# Redesigning an antibody Fv against a YdhG-like domain, swap by swap

Target, a YdhG-like domain-containing protein from Actinomycetes: MGTVTDYLAAIDDAGRRAALTRVIDLARQVVPDAEEGMGYGMPALRHRGKPLVAVVWAAKHLSVFPFSSAVVDAVAGDLDGFSLSKGTIRFTEDRPVPDAVVARLVRLRADEIEGRR

Starting antibody Fv, heavy and light chains: VH: EVKLEESGGGLVQPGGSMKLSCAASGFSFSSYEMDWVRQSPEKGLEWVAEIQTKSKNYATNYAESVKGRFTISRDDSRSVVYLQMNNLKPEDTGIYYCTGYLSDYWGQGTTLTVSS VL: DIVLTQSPASLAVSLGQRATISCRASESITIQSNFGFNWFQQKAGQPPKFLIYAASNLLSGVPARFSGSGSGTDFSLIIHPVEEDDTAVYFCQQEAENSSTFGGGTKLEIK

The two are predicted to dock like this:
């Protein structure tokens, strides 16, 4: 099993697991050849040897990490009402990141990795 | 603009009761848990209570120091969170903040003084 | 409940220098629980402001001179270079499923 698959499987709370799995599933739709690995010490999808996206849970929130502050900045206009940090987006089961925004952030990060912009 | 505005503080004698309110606007209130945090010179910041969203059945948790005496509740239609405080003690004196939106926003606080 | 002990209780740092604020947890915080470890800044007469989440991730609008690190029992907030606007009390926090705990605060002054 891969690093991301193992992380998601270990989440006991079904709602928490489903919310993070949805983000990863969307990321795989955008980058079908993404490989599981590590990025900044957390399980991550990788593309061409670089971290593409990771998801994590904490007691009070969920996070998506596109590993790029520029990518977060680029989608921030579509994330009114979300808590943003440098290179990360916090969300909850009740207020998920919209699917279209997830797909766009993954595409933007993949473009960075590929050298396109 | 996100805004949290506490009210209902004041002077109360030991053993008394008080109800605080926090009016929220500018974000999807019903989608976030809400908390009360208090502050005093002696104890600094102290988490008091939390209340979850409807999808989590409005589950509540309390600091041990207030358990059985305080009740947090929320009204999602009015975007208000409440703190009912009973059997008040001098140790409950402080500024009471409501927080939400994953603690990104805090109100200005309302002061409770419990003194005889 | 986890007890968070901050040190020092206060410090004075020269403009442009490094300030280091420590927070020690009474129990080892697992890697998963690090995602609930936070730092707040409180300026006089204001409510606390969220500064860093998950031990090291700066909230939007927080200057790059702030950084956080740590795991297990030992966590640090570092400000370098220190500016006059950094005069404040700093609090660490650990969020858990059913509770939350704050440190006692560290007062930073620019000398």
């Amino acid at each position: 099993m891969g690093t991301v698959t193992d992380y998601l499987a270990a989440i006991d709370d079904a709602g928490r697991r489903a919310a993070l799995t949805r983000v990863i599933d969307l990321a795989r739709q955008v980058v079908p050849d993404a490989e599981e690995g590590m990025g900044y010490g957390m399980p991550a999808l990788r593309h061409r040897g670089k971290p593409l996206v990771a998801v994590v849970w904490a007691a009070k929130h969920l996070s998506v990490f596109p590993f790029s502050s520029a990518v977060v900045d680029a989608v921030a206009g579509d994330l009114d009402g979300f808590s943003l940090s440098k290179g990360t987006i916090r969300f909850t089961e009740d207020r998920p990141v919209p699917d279209a925004v997830v797909a766009r952030l993954v595409r933007l990060r993949a473009d960075e990795i590929e050298g396109r912009r | 603009e996100v805004k949290l505005e506490e009210s209902g503080g004041g002077l109360v004698q030991p053993g008394g009761s008080m109800k605080l309110s926090c009016a929220a606007s500018g974000f999807s209130f019903s989608s976030y848990e809400m908390d009360w945090v208090r502050q005093s010179p002696e104890k600094g910041l102290e988490w008091v209570a939390e209340i979850q969203t409807k999808s989590k059945n409005y589950a509540t948790n309390y600091a041990e120091s207030v358990k059985g005496r305080f009740t947090i509740s929320r009204d999602d239609s009015r975007s208000v969170v409440y703190l009912q405080m009973n059997n008040l003690k001098p140790e409950d004196t402080g500024i009471y903040y409501c927080t939400g939106y994953l603690s990104d926003y805090w109100g200005q606080g309302t002061t409770l003084t419990v003194s005889s | 409940d986890i007890v968070l002990t901050q040190s020092p209780a206060s410090l004075a740092v020269s403009l442009g220098q490094r300030a280091t604020i420590s927070c020690r947890a009474s129990e080892s915080i697992t890697i998963q629980s690090n995602f609930g470890f936070n730092w707040f800044q409180q300026k006089a007469g204001q409510p606390p402001k969220f500064l860093i989440y998950a031990a090291s991730n700066l909230l939007s609008g927080v200057p790059a001179r702030f950084s956080g690190s740590g795991s297990g029992t030992d966590f640090s907030l570092i400000i370098h270079p220190v500016e006059e606007d950094d005069t404040a009390v700093y609090f660490c926090q650990q969020e858990a499923e059913n509770s939350s705990t704050f440190g006692g605060g560290t007062k930073l002054e620019i000398k």

Every structure and every change in binding described here is computed by a model; none has been measured. Residues are numbered sequentially along each chain.

## Heavy Y32R

This single swap in the first heavy CDR loop brings a large predicted loss, so the starting design remains the current lead. There, heavy Tyr32 hydrogen-bonds through its side chain to the backbone of target Gly81 and packs against target Thr92 and Arg95. The model gives no reliable placement for the variant, so its new contacts can't be read. A likely problem is charge: arginine brings a second positive group towards target Arg95.

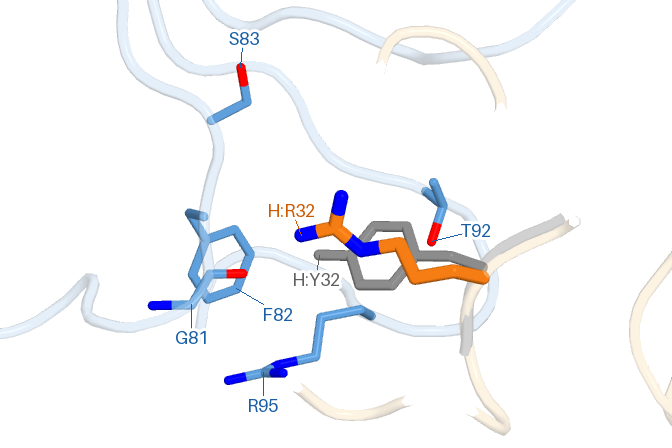
Heavy Y32R, with the old side chain in gray, the new one in orange and target residues Gly81, Phe82, Ser83, Thr92 and Arg95 in blue; the variant is laid onto the earlier design's pose. Dashes in these pictures mark polar contacts in a single prediction; a bond that most other predictions lack is treated as absent in the text.

## Heavy S31R with light A96M

The paired swaps score below the current lead, which stays unchanged. Heavy Ser31, next to Tyr32, packs on target Asp94. Arg31 keeps that contact and reaches target Arg95 as well, where two positive charges sit close together. That repulsion may contribute to the loss, even though heavy Lys56 gains a salt bridge with target Asp13. Light residue 96, in the third light CDR loop, makes only marginal contact with target Ala59 and Lys60 either way. The pair was not separated.

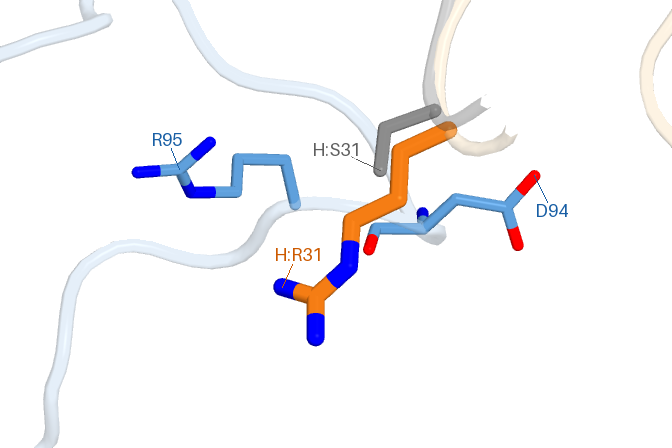
Heavy S31R beside target residues Asp94 and Arg95.

## Heavy L102W with light F35M and Y53S

Together these three swaps are far inferior by the score, and the starting design still leads. Heavy Leu102 packs on target His61, Arg90 and Thr92, and its backbone hydrogen-bonds to Arg90. Light Phe35 packs on target Val56. Light Tyr53, a framework residue, packs on target His61, Ser85 and Arg90 and hydrogen-bonds to Ser63 and Thr88. No trustworthy pose emerges for the variant. Serine is much smaller than tyrosine and probably can't fill the same space, but the triple change can't say which swap does the most harm.

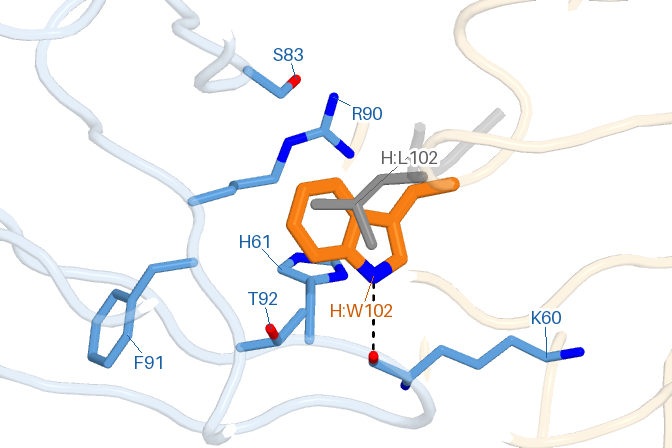
Heavy L102W with target residues Lys60, His61, Ser83, Arg90, Phe91 and Thr92.

## Heavy Q52K with light G36D and L59Q

This trio scores above the starting design, a plain predicted gain, and becomes the current lead. Glycine at light 36 only grazes target Ala58; Asp36 packs on target Ala59 and hydrogen-bonds to its backbone. Heavy Lys52 sits near target Lys60, an apparently unfavorable pairing of like charges. Light residue 59 makes slight contact with target Ser83, Leu84, Ser85 and Arg90 before and after. A polar side chain at light 36 may help by giving the exposed Ala59 backbone a partner, but the three swaps share the credit.

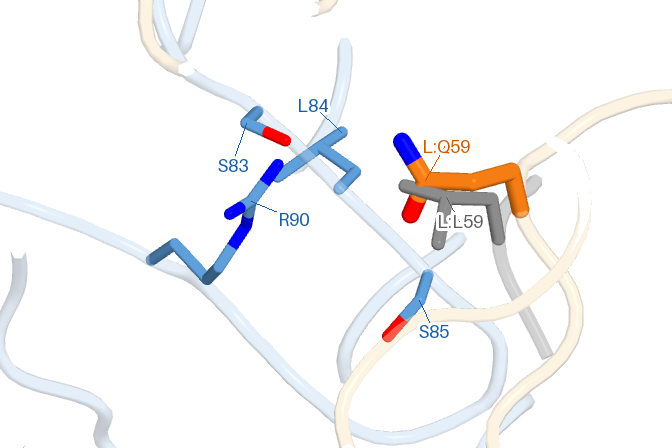
Light L59Q with target residues Ser83, Leu84, Ser85 and Arg90.

## Light F35Q with S99T

Made on the new lead, this pair gives a predicted loss and is not kept. Light Phe35 packs on target Val56 and Phe65; Gln35 merely skims Ala58 and Ala59. Light Asp36 also loses its packing and hydrogen bond at Ala59, while neighboring light residues shift their packing among Val56 and Trp57. Light residue 99 contributes little in either form. The likeliest reason is that polar glutamine is a poor replacement for an aromatic ring against Val56 and Phe65.

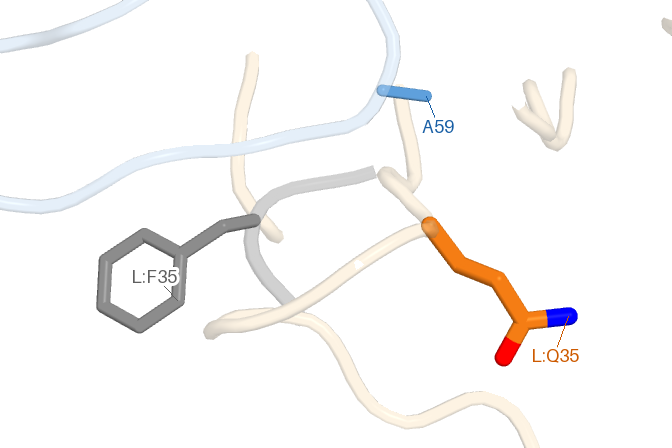
Light F35Q near target residue Ala59, with the old binder laid onto the new pose.

## Heavy Y101R with D104I

These two swaps in the third heavy CDR loop score below the current lead, which holds. The side chain of heavy Tyr101 hydrogen-bonds to the backbone of target Gly81 and Phe82 and packs on both. Arg101 keeps only the Gly81 contacts. Heavy Asp104 hydrogen-bonds to target Ser83 and forms a salt bridge with target Arg90; Ile104 just brushes them. Isoleucine has no charge to offer Arg90, a plausible part of the loss, though the two effects can't be divided.

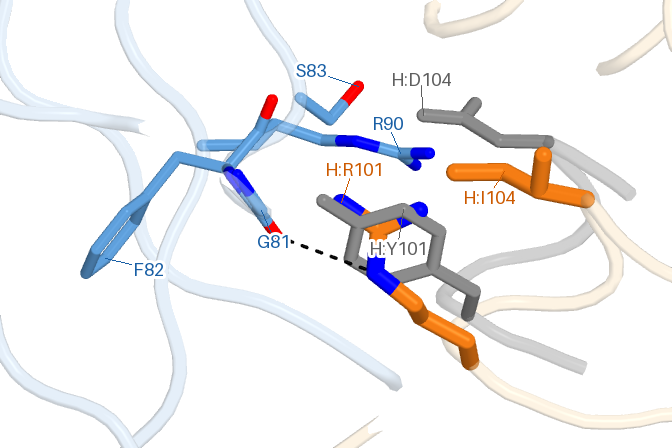
Heavy Y101R and D104I with target residues Gly81, Phe82, Ser83 and Arg90.

## Heavy Y32R with E50G

Here Y32R returns, now joined by E50G, and the design is inferior by the score; the lead is unchanged. This time Arg32 is placed: it keeps the hydrogen bond to the Gly81 backbone but lies close to target Arg95. Heavy Glu50 has a salt bridge with target Lys60, and glycine leaves nothing there. Heavy Tyr101 also loses its hydrogen bonds to Gly81 and Phe82. Charge could work against both swaps, one adding repulsion and the other removing attraction.

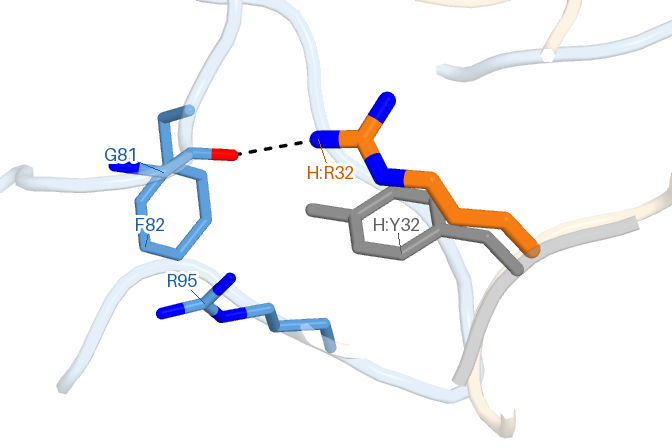
Heavy Y32R with target residues Gly81, Phe82 and Arg95.

## Heavy S31N and T53G with light S99N

This triple change carries a large predicted loss, and the lead stays. Asn31 actually packs on target Asp94, which Ser31 in the current lead only grazes. Heavy Thr53 hydrogen-bonds to and packs on the same aspartate, and Gly53 nearly loses touch with it. Heavy Ser55 adds a backbone hydrogen bond to Asp94. Light residue 99 is peripheral. Glycine's missing side chain may matter, but these contacts alone don't account for so large a drop.

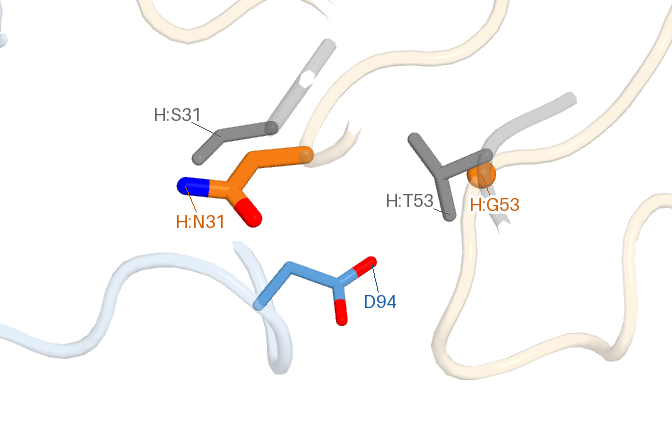
Heavy S31N and T53G around target residue Asp94.

## Heavy Y32R and D104N with light Y53W

These three swaps score far below the current lead, which is retained. Arg32 again hydrogen-bonds to the Gly81 backbone and crowds target Arg95. Asn104 has no lasting contact, so both the Ser83 hydrogen bond and the Arg90 salt bridge disappear. Light Trp53 still packs broadly on target His61, Ser85, Thr88 and Arg90, but without Tyr53's hydrogen bonds to His61 and Ser63. Losing the negative charge opposite Arg90 is one probable cost among several.

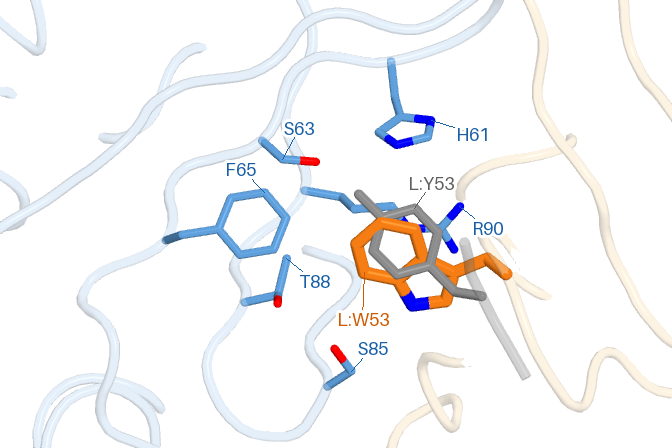
Light Y53W with target residues His61, Ser63, Phe65, Ser85, Thr88 and Arg90.

## Light N34L with A96S

This light-chain pair is superior by the score, a plain gain, and becomes the current lead. Neither swap explains it through direct contact: residue 34 doesn't touch the target in either form, and residue 96 stays at the margin near Ala59 and Lys60. The changes appear elsewhere. Heavy Asp35 gains a salt bridge with target Lys60 as heavy Glu33 loses its own, while heavy Leu102 packs on Thr92 and heavy Asp104 on Ser83. How the swaps might cause this is unclear.

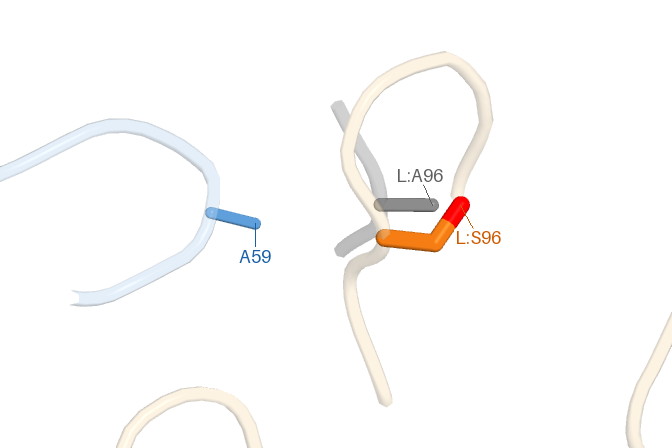
Light A96S beside target residue Ala59.

## Heavy E33G

On its own, this swap leaves the score about level, and the current lead stays in place. Heavy Glu33 now only skims target Lys60, and Gly33 doesn't reach it. Heavy Tyr32 meanwhile packs on Thr92 and Arg95. The likely reason for the small effect is that other acidic residues, heavy Asp35 and Glu50 among them, still balance the charge of Lys60.

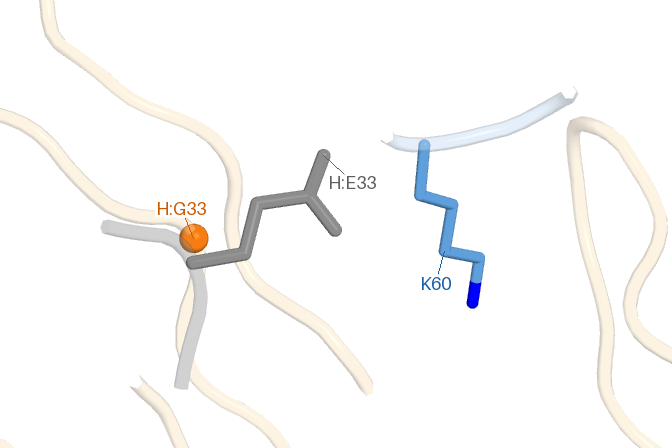
Heavy E33G near target residue Lys60.

## Light D36E with Y53W

This pair brings a large predicted loss, so the lead does not change. Glu36 keeps Asp36's contacts: packing on Ala58 and Ala59 and the hydrogen bond to the Ala59 backbone. Trp53 packs widely and hydrogen-bonds to target Ser85, but gives up Tyr53's hydrogen bonds to His61 and Ser63. Tryptophan's larger size and missing hydroxyl may be to blame, yet the listed contacts don't fully explain the size of the loss.

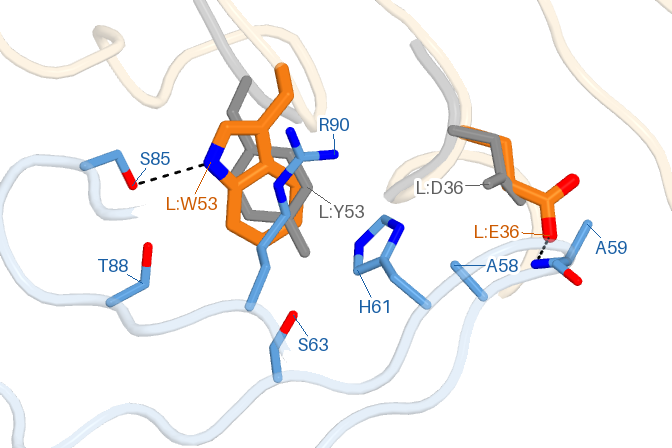
Light Y53W and D36E with target residues Ala58, Ala59, His61, Ser63, Ser85, Thr88 and Arg90.

## Light D36E with Q59G

D36E, now paired with Q59G, again scores far below the current lead, which is kept. Here Glu36 packs only on Ala59 and loses the backbone hydrogen bond. In this lead, light Gln59 hydrogen-bonds to target Ser83; Gly59 has no side chain with which to do so. Light Gln32 also loses its hydrogen bond to the Trp57 backbone. The loss of polar contacts probably hurts, but the shares of the two swaps remain unknown.

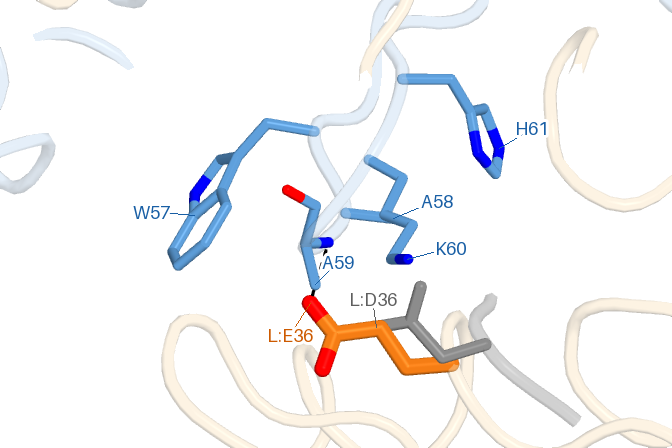
Light D36E with target residues Trp57, Ala58, Ala59, Lys60 and His61.

## Heavy Y101L

This single swap scores above the current lead, a plain predicted gain, and takes its place. Leu101 gives up Tyr101's hydrogen bonds to the backbone of Gly81 and Phe82, but packs on Gly81, Phe82 and Ser83. Heavy Tyr32 also regains packing on Thr92 and Arg95. A compact, nonpolar side chain seems to suit the surface beside Phe82, enough to outweigh the lost hydrogen bonds.

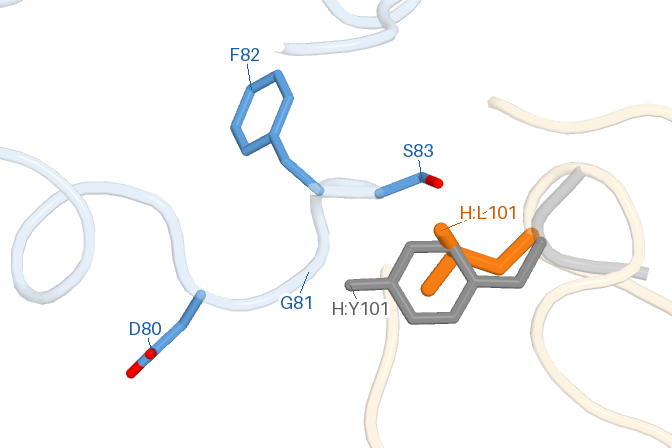
Heavy Y101L with target residues Asp80, Gly81, Phe82 and Ser83.

## The best design

The last lead is the overall best, and its predicted gain over the start is large. It carries heavy Q52K and Y101L with light N34L, G36D, L59Q and A96S.

Final antibody Fv, heavy and light chains: VH: EVKLEESGGGLVQPGGSMKLSCAASGFSFSSYEMDWVRQSPEKGLEWVAEIKTKSKNYATNYAESVKGRFTISRDDSRSVVYLQMNNLKPEDTGIYYCTGLLSDYWGQGTTLTVSS VL: DIVLTQSPASLAVSLGQRATISCRASESITIQSLFDFNWFQQKAGQPPKFLIYAASNLQSGVPARFSGSGSGTDFSLIIHPVEEDDTAVYFCQQESENSSTFGGGTKLEIK

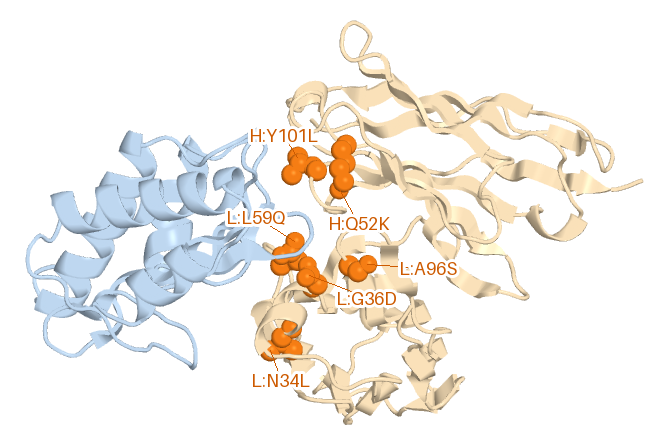
The whole final complex, with the target in pale blue, the binder in pale orange and the side chains that differ from the start as orange spheres.

## What this target wants from a binder

The predictions favor a binder that answers the target's positive charges with acids. Heavy Asp104 faces Arg90, and both designs that replace it lose, though always alongside other swaps. Around Lys60, heavy Asp35 and Glu50 and light Glu95 supply negative charge; heavy Glu33 alone looks expendable.

Near Gly81 and Phe82, the predictions favor leucine at heavy 101, the clearest single improvement. Heavy 32 is best left as tyrosine: arginine loses there alone and in both combinations, and extra positive charge near Arg95 is the likely hazard.

On the light chain, an aromatic residue at 35 suits Val56 and Phe65, and tyrosine at 53 combines packing with hydrogen bonds. Replacements at both positions lose, but only in company. Aspartate at 36 belongs to a winning set, while glutamate there appears only in losing pairs, so its own effect is unsettled. Heavy Thr53, facing Asp94, is also prudent to keep, since the one design without it falls far behind.